# Reading a minibinder interface on a GNAT acetyltransferase

An arginine in a loop of the target lies at the heart of this binding site, offering both a charged tip for a salt bridge and a long stem for nonpolar contact. The target is an acetyltransferase (GNAT) family protein from Curtobacterium, and its partner is an 82-residue minibinder.

Target sequence: MIFETERPGAGRADAIVRAYLTEVASRWYGRAATSAEVDRAMLDEPFDDLQGDSGLFVVAVDGGAAIACAGVRFVRDVGELTKVFTLPEHRGRGIGSALLRHVEGRCRARGITSLRLDTRAELVEACALYERLRFVRVAPFNADPYSDRWYAKPLRGA

Starting design: SPDFFDEEFFDEAAELIGQDPESLYEQFSLLLRVLEEELKEVIETGSEEEVEEFYEEYKIQKKVLEKRLKKLEKEVEEERKQ

The two are predicted to dock like this:
Amino acid sequence: MIFETERPGAGRADAIVRAYLTEVASRWYGRAATSAEVDRAMLDEPFDDLQGDSGLFVVAVDGGAAIACAGVRFVRDVGELTKVFTLPEHRGRGIGSALLRHVEGRCRARGITSLRLDTRAELVEACALYERLRFVRVAPFNADPYSDRWYAKPLRGA
Amino acid sequence: SPDFFDEEFFDEAAELIGQDPESLYEQFSLLLRVLEEELKEVIETGSEEEVEEFYEEYKIQKKVLEKRLKKLEKEVEEERKQ
């Protein structure tokens, strides 16, 4: 398994983001999202800014396929994590932790001094992952109607 | 180690959490539980060398966390008296 920077719009990037949006939408609706709903989500939530000077998109690759991903949007010296996802069949193997530690290293090298993210408390596995990685609960830093939990982590303390 | 807790980490984390002693106590208590769970996992799955290396880091981190928590516990108690 290796971690690779991937360009938004590449086949592997789009495939894993589609899987991510399917899970997020399904949890929001409390039922399996339809392919039409996921198609719409793909159009409504572009991630092409997760490259270059504005961001970073990293995939975990196994057998030529992306099995996990994480994106970061750079807002001055803060990195906003987004699209953190591991395929269900690959969970429980420490892949999410390894991927996010890799992303943290990339962020430190770019002078990012803290990470932050918003999520939902019902995404229990994701929240546990962030807490394992020393993220702490913080006050809301945005008004996203789909989020009810906010985390941050300082990067300078290591 | 990028996961190592030092005084700078806690100072910056407090700036992100806010200065409310109850909120700080809650989040630093969570960090201690995370540290304890990580030690358990390393003991169960790690080599003898990995366990020894982690345990030395763990002792340092636990001591820092417990010192912070004791101080915060006192501050929470003082606020509740007011």

That arginine is R134. At the start, the binder's opening loop and helix 2 both reach it, while helix 1 lies along the target from A152 to G157. Every residue named here with a number above 100 is the target's, and the others are the binder's.

All structures and outcomes here are computed predictions, and none has been checked by experiment. Each step compares a variant with the working design, the best one so far.

## Step 1: F5I

Q: F5, in the binder's opening loop, rests against target R134. What does F5I do by trading the ring for a branched aliphatic side chain?

A: Predicted affinity is higher, and F5I enters the working design. I5 still meets R134, and now D3 does too. Target R156 gains a hydrogen bond from the F4 backbone and a salt bridge with D6, while D6 and E8 leave G157 and A13 eases off P154. The smaller side chain may let the loop settle into a better arrangement.

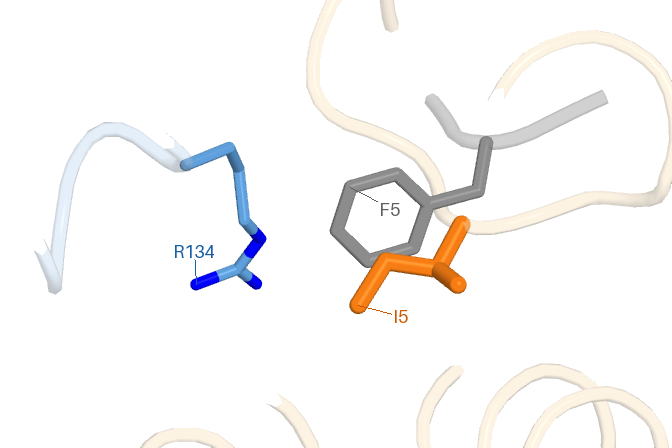
F5I beside target R134, with the old side chain in gray, the new one in orange and the target in blue. Throughout, dashed lines are the polar contacts of just the one model drawn; a bond that most other predictions lack is treated as absent in the text.

## Step 2: P2V+L16F

Q: Binder P2, in the loop, touches target R108, and L16 in helix 1 covers A152, K153 and P154. How does P2V+L16F fare?

A: It has much lower predicted affinity and is set aside. V2 adds target A158 and F16 reaches S114, but binder Q27 loses V136. Losing proline's rigidity or crowding the target strand with a ring could be responsible; the pair cannot tell us which.

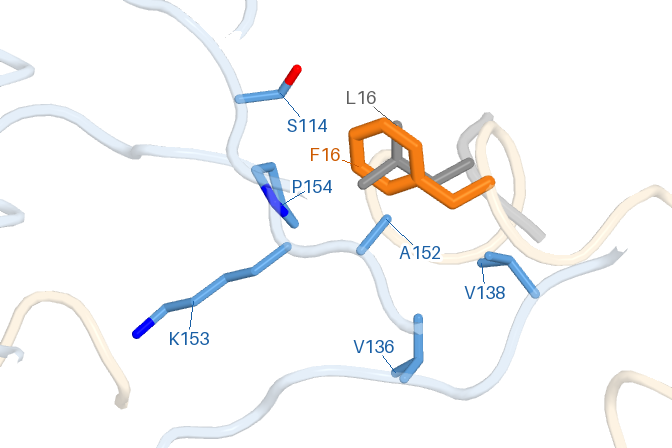
L16F among target S114, V136, V138, A152, K153 and P154.

## Step 3: E8K+E41R

Q: Binder E8 in helix 1 forms a salt bridge with target R156, as E41 in helix 2 does with R132. What follows from E8K+E41R?

A: Predicted affinity is far lower, so both glutamates stay. The variant cannot be placed reliably on the target, leaving its contacts unknown. Each mutation would put a positive charge opposite an arginine, which makes repulsion a likely cause.

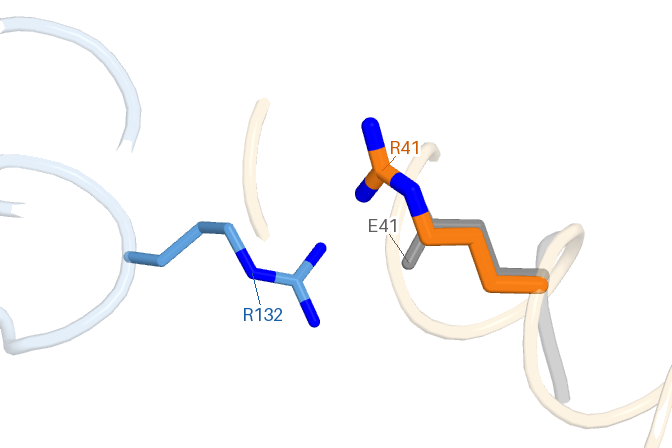
E41R near target R132, with the variant laid onto the earlier design's pose.

## Step 4: I17L

Q: I17 in binder helix 1 sits against target V136. I17L keeps the same atoms and moves the branch point. Does that matter?

A: It does: predicted affinity is much lower, and I17 remains. L17 keeps V136 and even adds V138, so the contacts do not explain the loss. Perhaps the fit depends on isoleucine's particular shape.

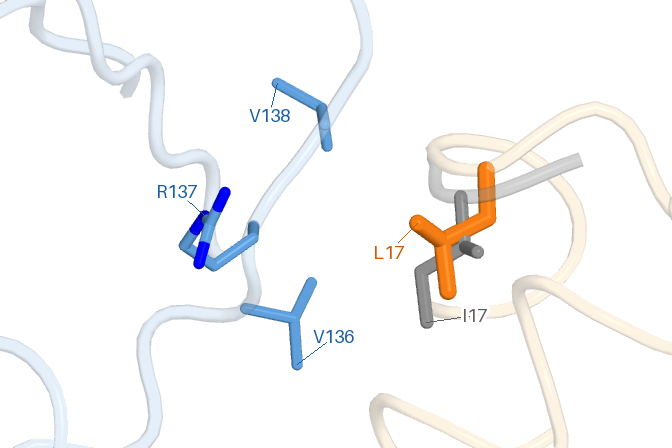
I17L beside target V136, R137 and V138.

## Step 5: E12L

Q: E12 in binder helix 1 lies against target P154. What happens when E12L replaces its charge with hydrocarbon?

A: The variant has higher predicted affinity and becomes the working design. L12 contacts both P154 and R156, while binder P2 gains a backbone hydrogen bond to R156 and contact with A158. Leucine probably suits the nonpolar surface formed by a proline ring and an arginine stem, where a carboxylate would pay to shed its water.

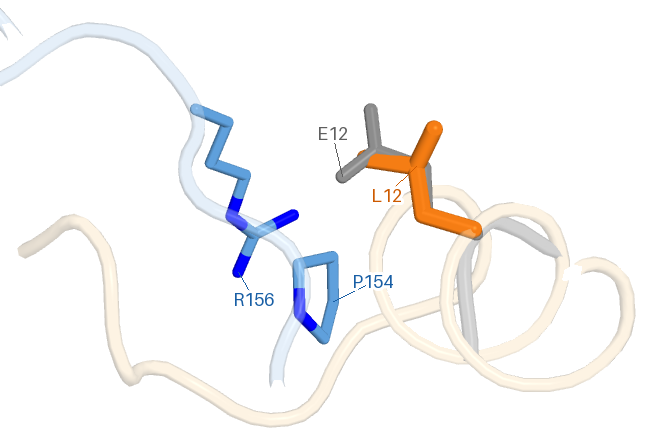
E12L with target P154 and R156.

## Step 6: A13W+L30Y

Q: Binder A13 in helix 1 only grazes target P154, and L30 in helix 2 meets E131. What comes of enlarging both with A13W+L30Y?

A: Much lower predicted affinity results, and neither mutation is kept. W13 reaches V136 and P154, Y30 stays on E131, and binder Q61 gains a hydrogen bond to R134. In the loop, D3 switches its salt bridge from R101 to R108, and P2 loses both A158 and its hydrogen bond to R156. The added bulk may shift the binder enough to disturb that loop.

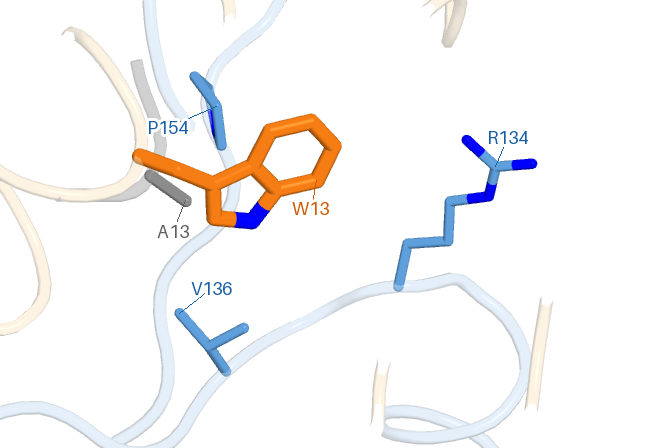
A13W among target R134, V136 and P154.

## Step 7: L31D

Q: L31 in binder helix 2 lies across target R134 and V136. L31D offers the arginine an opposite charge. How does the design respond?

A: Predicted affinity is far lower, and the leucine stays. No dependable binding arrangement emerges. A plausible reading is that this spot needs nonpolar cover, and that a short, charged aspartate is costly to bury even beside an arginine.

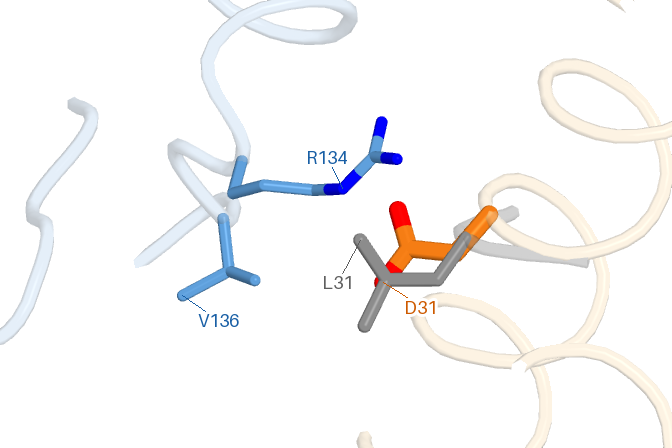
L31D near target R134 and V136, with the variant overlaid on the earlier design's pose.

## Step 8: L12V

Q: Binder L12 spans target P154 and R156 from helix 1. Where does L12V, still nonpolar but one carbon smaller, leave us?

A: With lower predicted affinity, so L12 is retained. V12 touches P154 but misses R156. Elsewhere, binder F9 loses P154, L16 loses S114 and L31 loses V136. Valine seems too short for the span, and its weaker preference for helices may add to the cost.

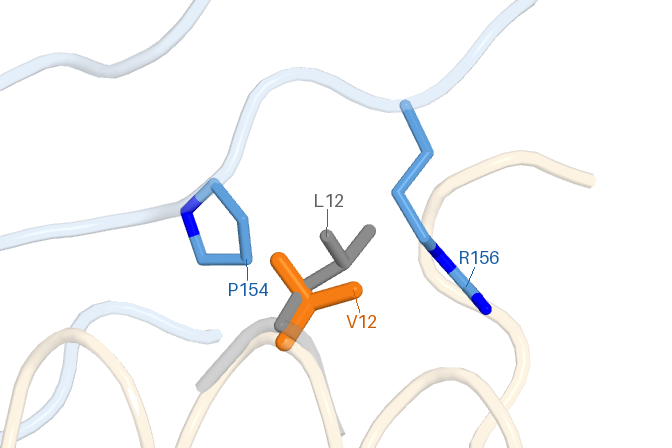
L12V next to target P154 and R156.

## Step 9: F10L+L30V

Q: Binder F10 in helix 1 has no consistent contact with the target, while L30 in helix 2 touches E131. What does trimming both with F10L+L30V bring?

A: Predicted affinity comes out higher, and both mutations are carried forward. L10 still lacks a regular target partner, and V30 keeps E131. Binder P2 now leans on R156, and D3 trades its salt bridge with R101 for one with R108. That trade also occurred in step 6, so it is unlikely to be the whole explanation. The helices may sit together more comfortably, but neither mutation can be credited alone.

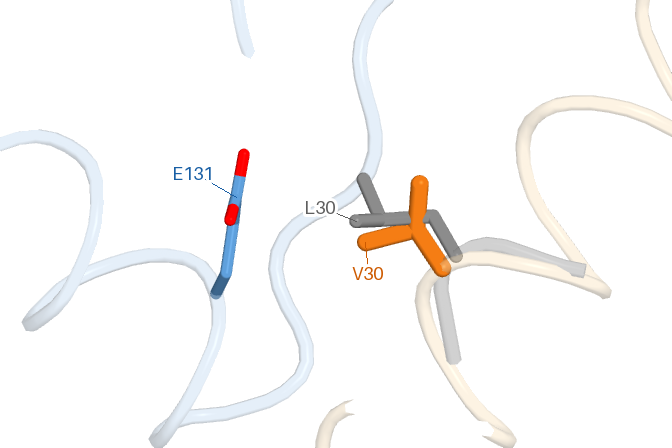
L30V beside target E131.

## Step 10: L12Y+A13S

Q: In binder helix 1, L12 contacts target P154 and R156, and A13 just brushes P154. How does L12Y+A13S compare?

A: Predicted affinity is about the same, and the working design stands. Y12 covers the same residues as leucine, and S13 remains at the fringe of P154. Together with the glutamate and valine results, this suggests that position 12 needs nonpolar surface with enough reach, although the paired mutations could be offsetting each other.

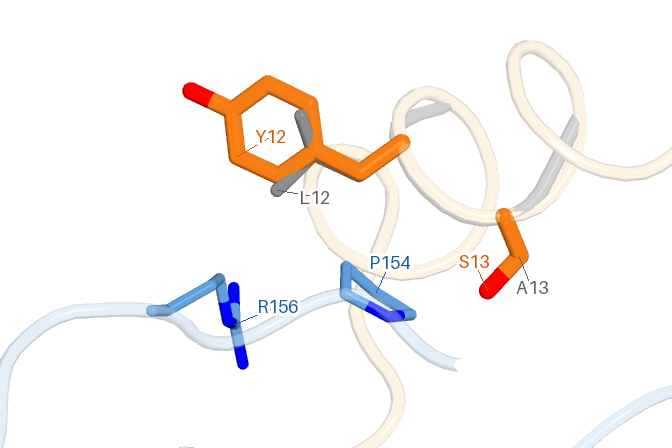
L12Y+A13S with target P154 and R156.

## Step 11: R33K

Q: R33 in binder helix 2 makes glancing contact with target E131. What is the effect of R33K, which keeps the positive charge?

A: There is no clear change in predicted affinity, and R33 stays. K33 has no lasting contact with the target. The arginine's light touch probably contributes little.

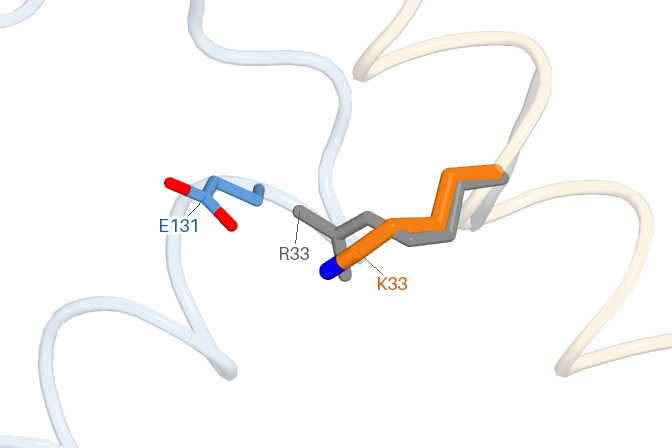
R33K near target E131.

## Step 12: S1D

Q: S1, at the tip of the binder's loop, skims target R156. Does the negative charge of S1D make a difference?

A: Predicted affinity holds roughly level, and the mutation is not adopted. D1 is just as marginal to R156 and forms no salt bridge. A chain end may be too mobile to hold a charge pair in place.

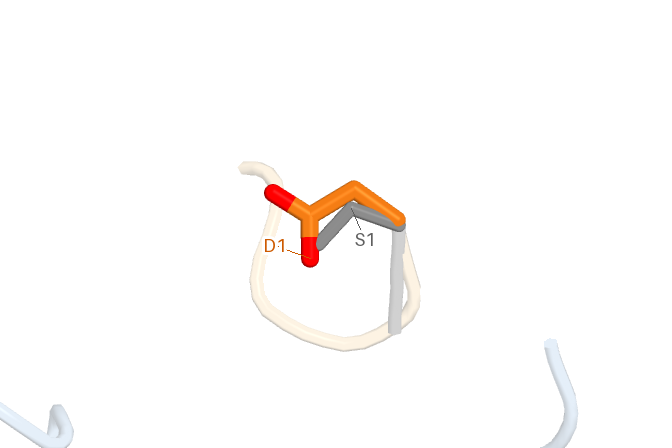
S1D, with no target residue close enough to be drawn.

## Step 13: Q27S

Q: Q27 in binder helix 2 rests on target V136 and R137 and hydrogen bonds to the R137 backbone. What happens with the shorter side chain of Q27S?

A: The two designs have similar predicted affinity, so Q27 is kept. S27 gives up the packing but preserves the hydrogen bond, and binder E38 stops resting against R132. The bond to the target backbone may be what counts most at position 27.

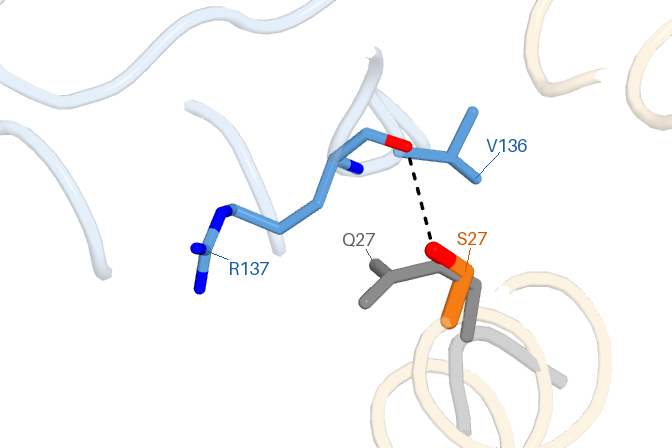
Q27S beside target V136 and R137.

## Step 14: D6I+E38R

Q: Binder D6, in the loop, forms a salt bridge with target R156. E38 in helix 2 forms one with R134 and also touches R132. What does D6I+E38R do?

A: Predicted affinity is much lower, and both acidic residues remain. The variant has no trustworthy placement on the target. D6I removes a partner for one arginine and E38R would face others with a like charge, so either or both could be responsible.

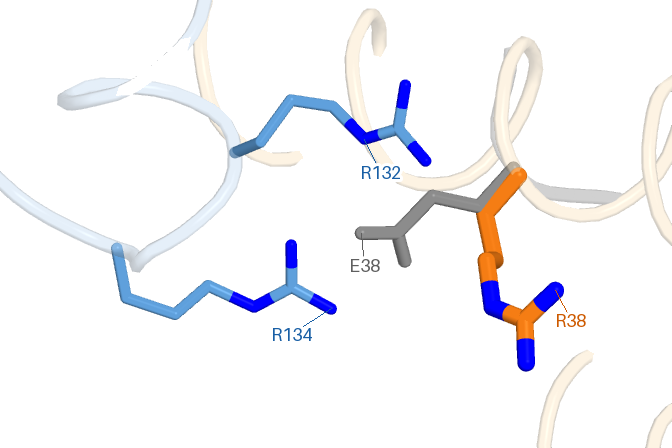
E38R near target R132 and R134, with the variant superimposed on the earlier design's pose.

## Step 15: L31R

Q: Return to L31 in binder helix 2, lying against target R134 and V136. How does L31R, with its long stem and positive tip, perform?

A: It gives lower predicted affinity and is not kept. R31 stays against R134 and hydrogen bonds to the backbone of E131, R134 and F135, but leaves V136. Binder Q27 also loses V136, and V30 loses E131. D3 returns from R108 to R101 and gains a backbone hydrogen bond with R134. The new bonds apparently fail to repay the lost packing, though they and arginine's stem may explain why the penalty is milder than with aspartate.

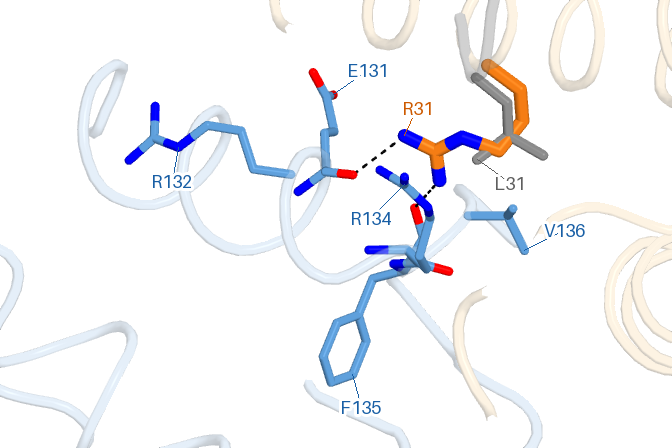
L31R among target E131, R132, R134, F135 and V136.

## Step 16: I5D+Q27W

Q: Binder I5, in the loop, touches target R134. Q27 in helix 2 meets V136 and R137 and bonds to the latter's backbone. What should we expect from I5D+Q27W?

A: Predicted affinity ends up far lower, leaving the working design as it is. D5 keeps contact with R134 and adds a salt bridge, but binder P2 loses its packing against R108, R156 and A158. W27 covers V136 and R137 without the hydrogen bond. A displaced loop, the missing bond or both may outweigh the new charge pair.

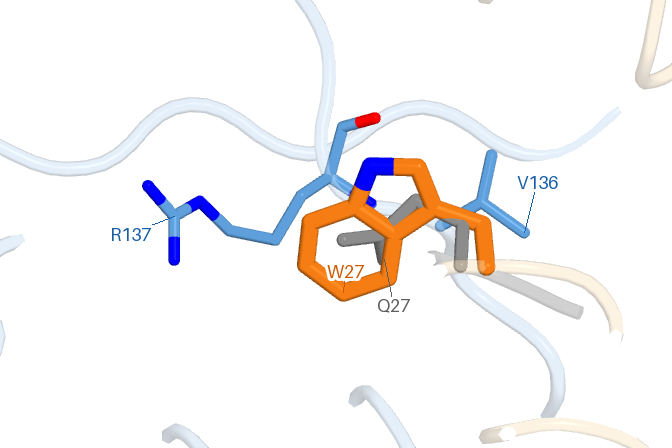
Q27W with target V136 and R137.

## Step 17: A13G+L35Y

Q: Binder A13 in helix 1 and L35 in helix 2 make only faint contact with target P154 and R134, respectively. How does A13G+L35Y turn out?

A: Its predicted affinity is much lower, and neither mutation is adopted. The bound arrangement is too uncertain for contacts to explain this. Glycine may loosen helix 1, or tyrosine may crowd the region around R134.

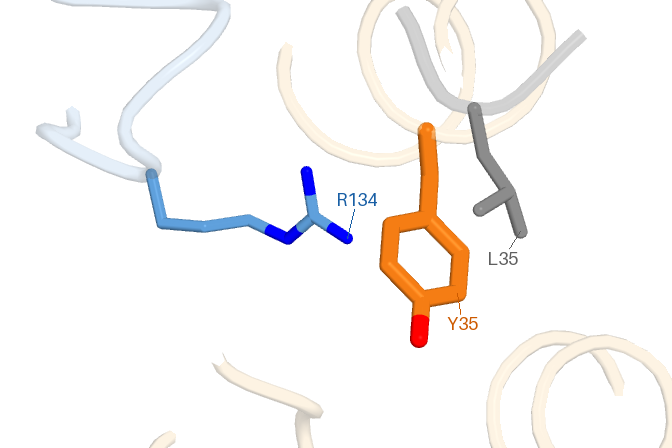
L35Y near target R134, with the variant laid onto the earlier design's pose.

## The resulting design

The best design of the series carries F5I+F10L+E12L+L30V, and its predicted affinity is far higher than that of the start. Its interface is modelled with confidence.

Final design: SPDFIDEEFLDLAAELIGQDPESLYEQFSVLLRVLEEELKEVIETGSEEEVEEFYEEYKIQKKVLEKRLKKLEKEVEEERKQ

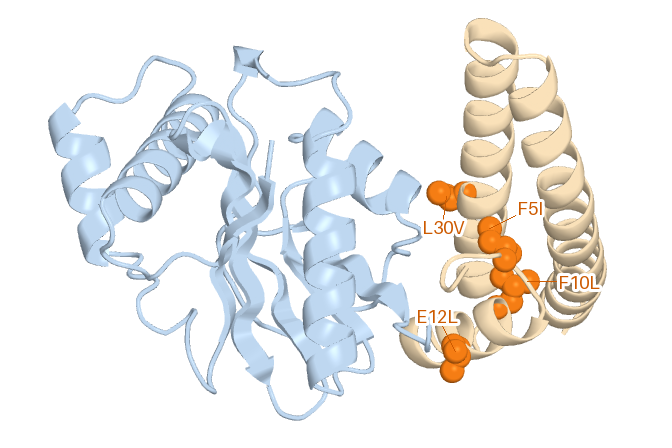
The whole final complex, with the target in pale blue, the binder in pale orange and the side chains that differ from the start as orange spheres.

## What this target wants from a binder

The predictions favor closely fitted nonpolar side chains over target V136, P154 and the stems of R134 and R156. On the binder, that means isoleucine at 5 and 17 and leucine at 12 and 31, alongside F9, L16, V30 and V34. Position 12 appears to need reach, position 17 a particular shape and position 31 an uncharged side chain.

Around this center, they favor acidic binder residues facing the target's positive charges: D3 with R108 and K153, D6 and E8 with R156, E38 with R134, and E41 with R132. At binder position 27, either glutamine or serine supplies the hydrogen bond to the R137 backbone.

They disfavor charge at binder position 31, valine at 12 and leucine at 17. Paired mutations also warn, less specifically, against reversing the acidic charges, placing aspartate at 5 or glycine at 13, and adding aromatic bulk at 13, 16, 27, 30 or 35. A new contact is worth weighing against what it displaces, since several variants gain one and still have lower predicted affinity.